Minibinder variants against a DUF2493 domain-containing protein

A tryptophan, set in a helix on a surface rich in arginine, was the most distinctive residue of the site on the target, a DUF2493 domain-containing protein.

Target sequence: MRKGAQVSKIIIAGSRDIEYYDIERLIENAQANLGFSHISEVVSGCATGIDTLGIKWAEERNIPVKRFPADWERYGRVAGPMRNRQMAEYVGQSGYLVCVWDGKSRGTRNMIEEAKRVGIKRWIERI

Starting minibinder, 65 residues: QEEEEDDDADERRWFTDEEEELFRQLDGADFERAIRFAILLARADGRFSEDDFEEFMRFVRRLLQ

Folding the sequences together gives this model.
């Protein structure tokens, strides 16, 4: 592991109908449990809820945001899963998923499964 | 909680459990093939029908056999 060159891309994802969540605390919990400290880039699917809160958190801190909006009109039911797989492959095995899940959202489940398939370490707060 | 009809929040726009299982089995090369096929199915107008989705899933099944 290279000292000072460690780059941590994180996906901040979760349920779409959450208006408020303490993203700062979510990130602190993820850092403590997964063992990363420097966040070089936040990766987002641009959905409502947790995705949007994560973007705002990153922008307030001048952390770069890489956006992956799904093209639902063009790709229909493939759009979301396609976008989520591309996100997982973009961050790669050295990336992290930081997630808030109500246990029901299929979109959040898909993101978790894509991260798992790649070997991305995951912190999931179940609400 | 408010029920909104955006695409990411619409549970019907996402894979069923069976579709998710098949999609998860695609490796990187097969995923790229599936994406190229989805692009071919999509028209210039961006209209991905239910029939197109059925064709996409049929293609995925062939890749996994």
């Amino acid at each position: 592991m290279r000292k000072g060159a460690q780059v941590s891309k994180i996906i901040i994802a979760g349920s779409r109908d959450i208006e408020y969540y303490d993203i700062e605390r979510l990130i602190e919990n993820a850092q403590a449990n997964l063992g990363f400290s420097h966040i070089s880039e936040v990766v987002s699917g641009c959905a409502t809820g947790i995705d949007t809160l994560g973007i705002k958190w990153a922008e307030e801190r001048n952390i770069p945001v890489k956006r992956f909006p799904a093209d639902w009109e063009r790709y229909g039911r493939v759009a979301g899963p396609m976008r989520n797989r591309q996100m997982a492959e973009y961050v790669g095995q050295s990336g992290y998923l930081v997630c808030v899940w109500d246990g029901k959202s299929r979109g959040t489940r898909n993101m978790i499964e894509e991260a798992k398939r790649v070997g991305i370490k995951r912190w999931i707060e179940r609400i | 909680q408010e029920e909104e009809e955006d695409d990411d929040a619409d549970e019907r726009r996402w894979f069923t459990d069976e579709e998710e299982e098949l999609f998860r089995q695609l490796d990187g090369a097969d995923f790229e093939r599936a994406i190229r096929f989805a692009i071919l199915l999509a028209r210039a107008d961006g209209r991905f029908s239910e029939d197109d989705f059925e064709e996409f899933m049929r293609f995925v099944r062939r890749l996994l056999q």

All structures and outcomes here were computed predictions, judged at the interface, and none was measured.

At the start, binder Trp14 reached from a loop to target Trp72, Gly80, Pro81, Arg106, Gly107 and Asn110. Acidic residues in binder helices 1 and 2 paired with target arginines, while nonpolar residues further along covered target Tyr75, Val78 and Met82. Each variant was built on, and compared with, the best design so far, called the template.

G28Q/I39E/F48I outperformed the starting design in silico. In binder helix 3, Gln28 reached target Glu89, which glycine had not, and Glu39 lay against target Tyr75 as isoleucine had. In the following loop, Ile48 gave up phenylalanine's contacts with target Gly76 and Val78, but kept Tyr75 and formed a hydrogen bond between its backbone and that of target Arg74. No mutation could be credited alone, and all three entered the template.

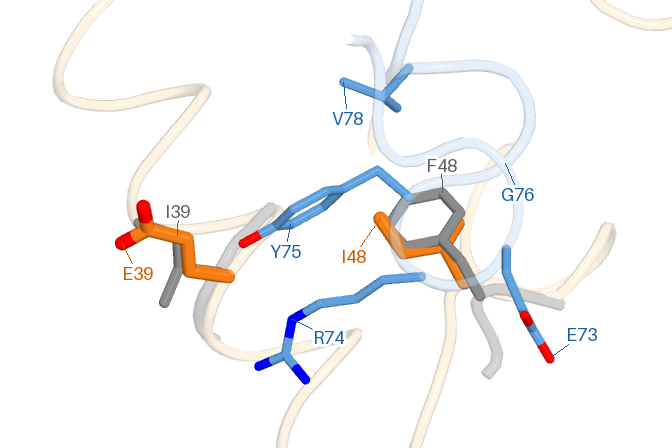
F48I and I39E near target Arg74, Tyr75 and Val78, with old side chains gray, new ones orange and target residues blue. In every panel, a dashed line is a polar contact in that particular model; the description keeps to bonds found in a majority of the models.

W14F/R24H/I48K was far less likely to bind, by the model. Binder Phe14 kept only target Arg106 and Gly107, suggesting that the smaller ring could not span tryptophan's site. Binder His24 traded a salt bridge with target Glu113 for packing and a backbone hydrogen bond to target Arg117, while binder Lys48 lost hold of target Arg74 and Tyr75. Any of these may have contributed.

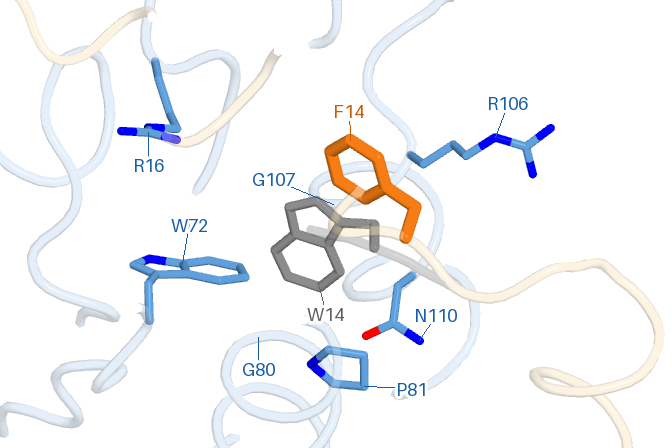
W14F among target Trp72, Pro81, Arg106, Gly107 and Asn110.

With D10G, the modelled interface deteriorated sharply. Neither residue at this binder loop position made a lasting target contact, yet the pose shifted: binder Arg13 moved from target Trp72 to Arg77, and binder Arg24 lost its salt bridge. Glycine may have loosened the loop that presents binder Trp14.

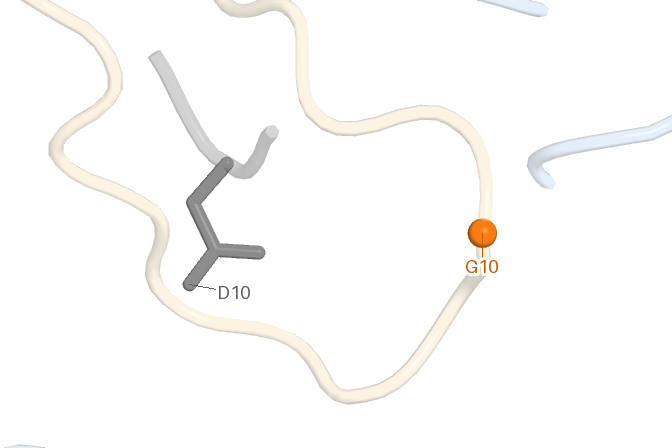
D10G, with the old binder laid onto the new pose and no target residue near enough to draw.

A9D underperformed in silico. Alanine in binder helix 1 had no persistent partner in the template, whereas aspartate formed hydrogen bonds with target Ser105 and the backbone of target Arg16. These apparently favorable contacts did not explain the result, and the template kept alanine.

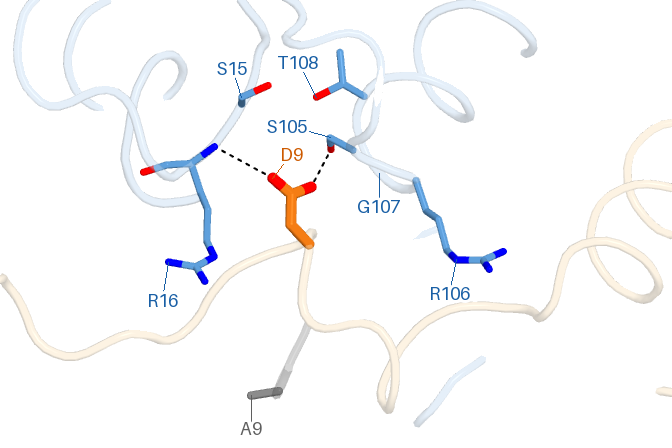
A9D near target Arg16, Ser105 and Arg106, with the old binder laid onto the new pose.

D10E/E19D/E20K was much less likely to bind, by the model. The variant could not be placed reliably, so its contacts were unknown. In the template's helix 2, Glu19 had paired with target Arg77 and Glu20 had hydrogen-bonded to target Asn110. Shortening one acid and reversing the other's charge may have suited this arginine-rich surface poorly.

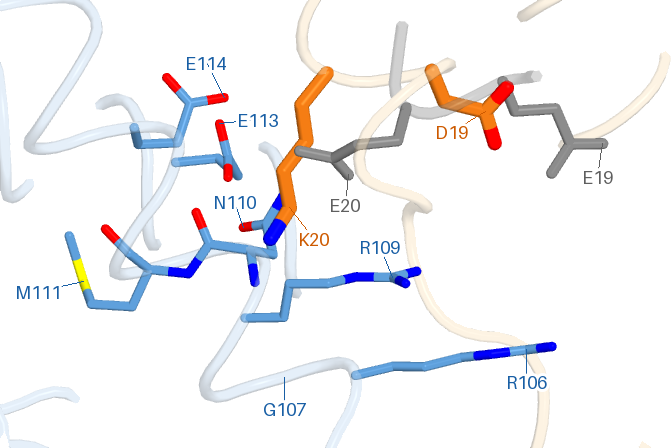
E20K and E19D near target Arg106, Arg109 and Asn110, with the variant laid onto the earlier design's pose.

E2D/R13S underperformed by a wide margin in silico. Binder position 2 made no regular contact in either form. In the binder loop, Arg13 had rested on target Trp72, whereas serine only grazed it and target Arg77, and binder Arg24 again lost its salt bridge. Removing a long side chain from the aromatic ring was a plausible cause, though not an isolated one.

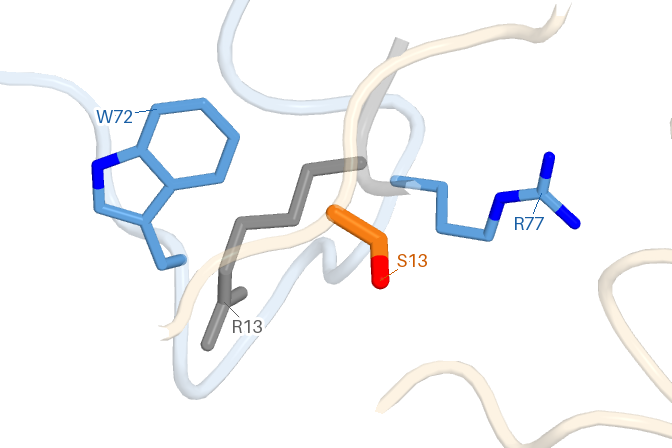
R13S beside target Trp72 and Arg77.

For E11R/D17V/R24F, the modelled interface deteriorated greatly. Binder Arg11 lost glutamate's contact with target Arg106, and binder Val17 could not replace aspartate's salt bridge to target Arg109. Binder Phe24 lay against target Asn110 and Glu113 without arginine's charge pairing. Stripping acids from beside target arginines probably contributed.

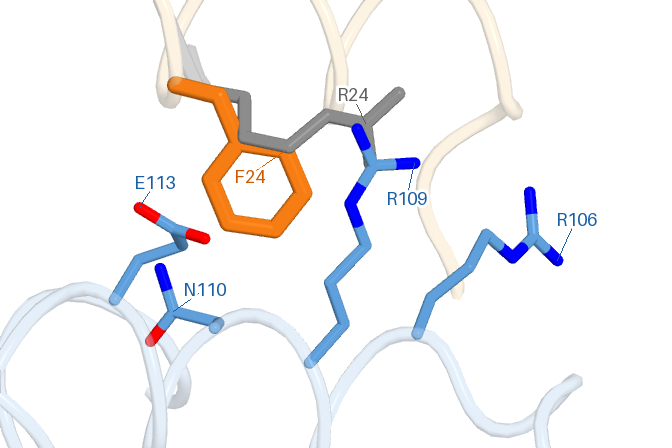
R24F near target Arg109, Asn110 and Glu113, with the old binder laid onto the new pose.

A9D/F23M underperformed heavily in silico. Binder Asp9 now only brushed target Arg16 and Trp72. In binder helix 2, Phe23 had covered target Pro81 and Arg85, with a backbone hydrogen bond to the latter, and methionine retained none of this. Since A9D alone had cost less, losing the ring likely added to the damage.

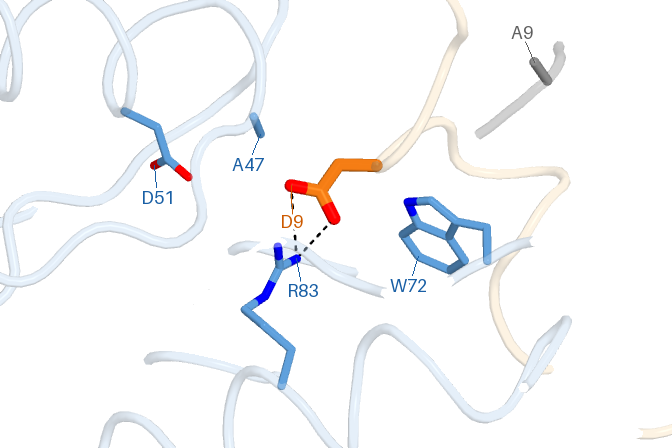
A9D near target Ala47, Trp72 and Arg83, with the old binder laid onto the new pose.

R24F/A38Y was far less likely to bind, by the model, and gave no dependable structure of the complex. In the template's helix 3, Ala38 had just reached target Tyr75 and Val78. Tyrosine may have been too bulky there, but its effect could not be separated from that of replacing binder Arg24.

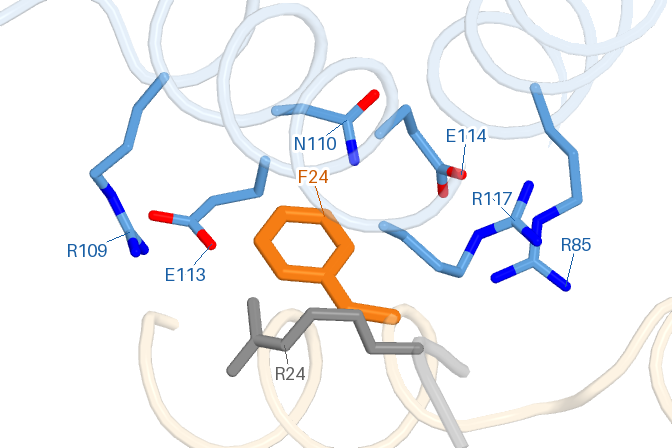
R24F with target Arg85, Asn110, Glu113 and Arg117.

E19D/E39Y/A42E made the modelled interface deteriorate markedly. The shorter binder Asp19 no longer reached target Arg77, and binder Tyr39 only skimmed target Tyr75, where glutamate had packed. Binder Glu42 kept alanine's contacts and added a salt bridge to target Arg74, which evidently did not compensate for the combined changes.

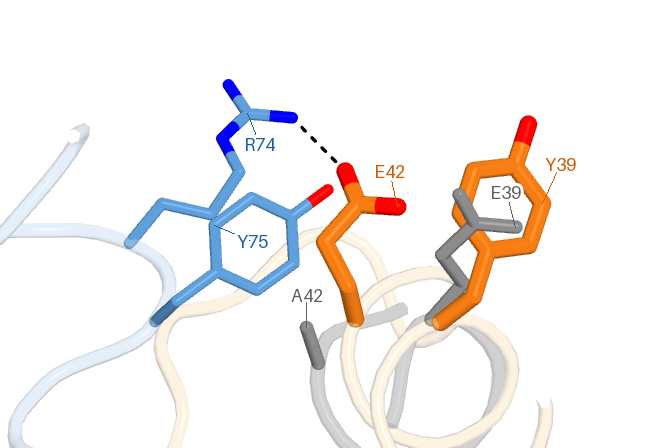
A42E and E39Y beside target Arg74 and Tyr75.

E20L strongly underperformed the template in silico. Binder Leu20 still touched target Asn110 and removed a negative charge near target Glu114, but could not make glutamate's hydrogen bond. Binder Arg24 also lost its salt bridge. In this setting, leucine seemed to give up a polar contact without finding new packing in return.

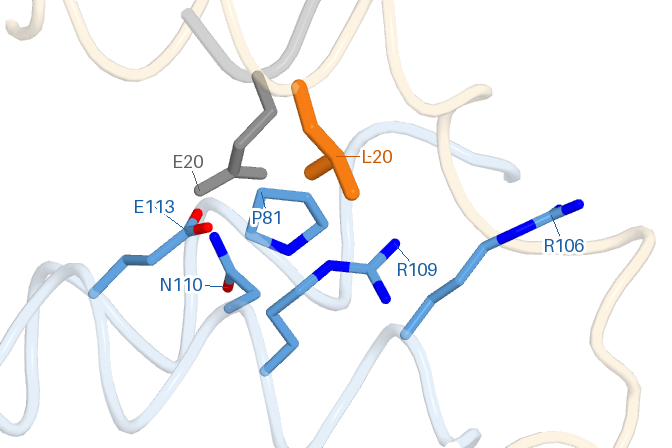
E20L near target Pro81, Asn110 and Glu113.

E2Y/E11L/A38V was less likely to bind, by the model. Binder Val38 met target Tyr75 and Val78 more fully than alanine had, but binder Leu11 lost contact with target Arg106 and binder Tyr2 found no partner. Salt bridges along binder helix 2 also rearranged, leaving the cause unclear.

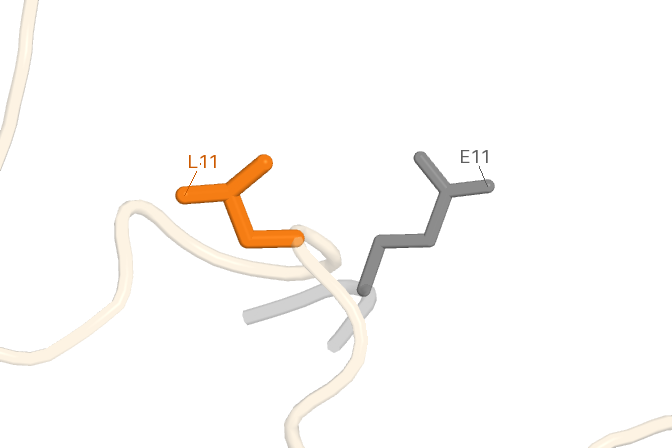
E11L, with the old binder laid onto the new pose and no target residue within drawing range.

With E11P/F15P, the modelled interface improved. Binder Pro11 exchanged packing against target Arg106 for a backbone hydrogen bond to target Arg77. Binder Pro15 kept phenylalanine's contact with target Pro81 and added a backbone hydrogen bond to target Arg106. Proline restricts the backbone, so the pair may have steadied the loop around binder Trp14. Although binder Glu19 and Arg24 lost their salt bridges, this variant became the template.

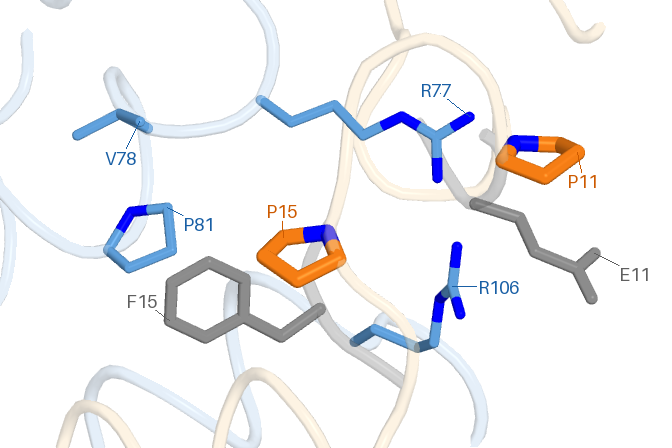
F15P and E11P near target Arg77, Pro81 and Arg106.

D6V/E20R/A42I underperformed the new template in silico. Binder Val6 gained a backbone hydrogen bond to target Arg16, and binder Ile42 touched the same residues as alanine. Binder Arg20, however, lost target Asn110 and brought positive charge close to target Arg106, so repulsion was a reasonable suspect.

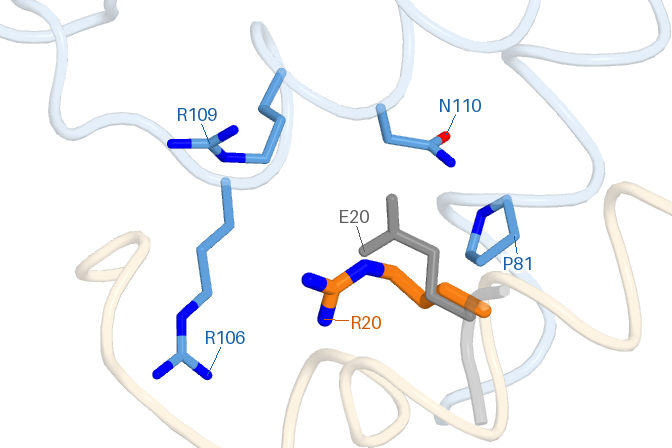
E20R near target Arg106, Arg109 and Asn110.

E20L, made this time on the proline-containing template, was more likely to bind, by the model. The hydrogen bond to target Asn110 was again lost, but leucine now nestled against target Pro81 and Arg106 as well as Asn110. Binder Asp8 also gained contact with target Ala47 and Trp72 and a salt bridge to target Arg83, though some packing was lost elsewhere. The two E20L variants differed only by E11P/F15P, suggesting that the altered loop let leucine settle in. The mutation joined the template.

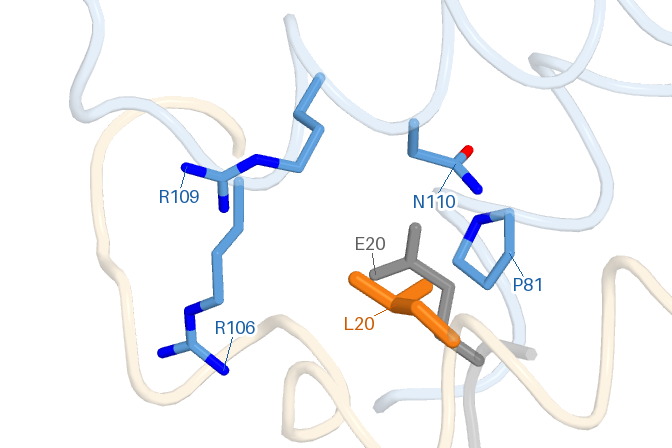
E20L among target Pro81, Arg106 and Asn110.

For E5W/W14E/F23W, the modelled interface deteriorated severely. Binder Glu14 paired with target Arg106 but abandoned tryptophan's broad packing, and binder Asp8 lost its salt bridges. Binder Trp5 found no partner, while binder Trp23 kept target Pro81 but lost the backbone hydrogen bond to target Arg85. As with the W14F variant, losing the large ring at position 14 was a likely contributor.

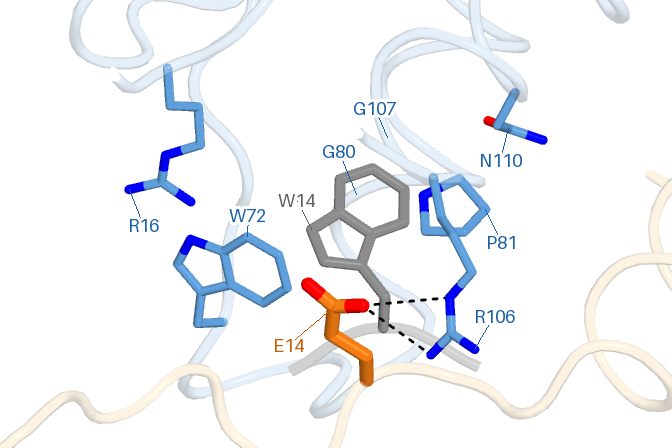
W14E among target Trp72, Gly80, Pro81 and Arg106.

D8E/R24L performed about level with the template in silico and was not kept. Binder Glu8 held the salt bridge to target Arg83 but lost target Arg16. Binder Leu24 lay against target Glu113 and Glu114 without a salt bridge, again suggesting that this charge pair was dispensable.

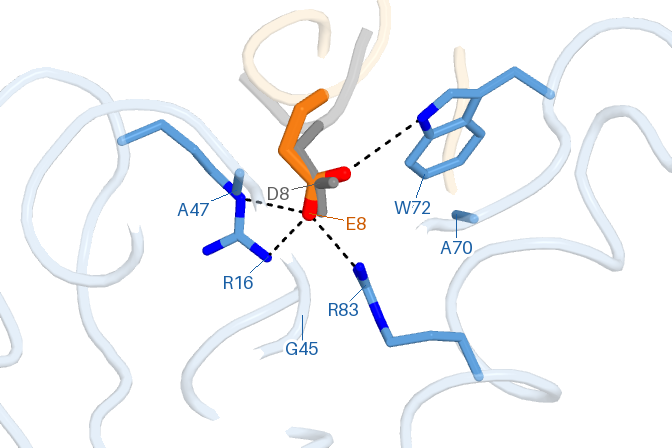
D8E near target Arg16, Ala47, Trp72 and Arg83.

The best design overall carried E11P/F15P/E20L/G28Q/I39E/F48I. It far outperformed the start in silico, and its interface was predicted with confidence.

Final sequence: QEEEEDDDADPRRWPTDEELELFRQLDQADFERAIRFAELLARADGRISEDDFEEFMRFVRRLLQ

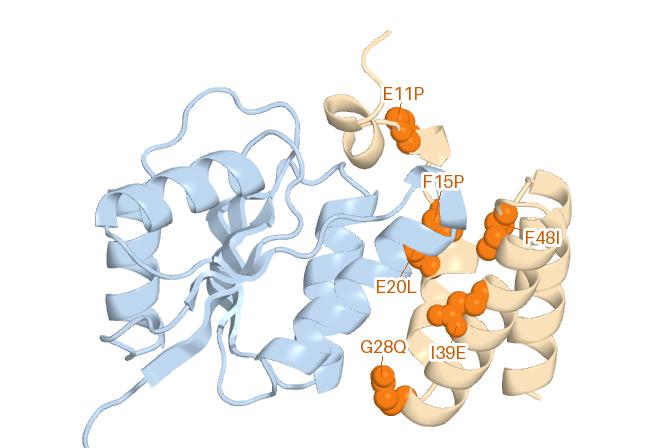
The final complex, with the target pale blue, the binder pale orange and side chains that differ from the start as orange spheres.

The predictions favored a binder with tryptophan at position 14, spanning target Trp72, Gly80, Pro81, Gly107 and Asn110, in a loop that carried Asp10, the long Arg13 and prolines at 11 and 15. They favored phenylalanine at binder position 23 over target Pro81, and leucine at 20 only alongside the prolines. Around this center, binder acids at 8, 17 and 19 met target Arg16 and Arg83, Arg109, and Arg77, respectively. Binder Gln28, Glu39 and Ile48 were favored as a group, reaching target Glu89, Tyr75 and Arg74. Nonpolar binder residues at 31, 35, 53 and 56 covered target Met82 and Val78, but were never varied.

The predictions disfavored glycine at binder position 10 and aspartate at 9. Less certainly, because the mutations came in combinations, they also disfavored replacing binder Trp14 or Phe23, shortening binder Arg13 or Glu19, and placing positive charge at position 20 beside the target's arginines.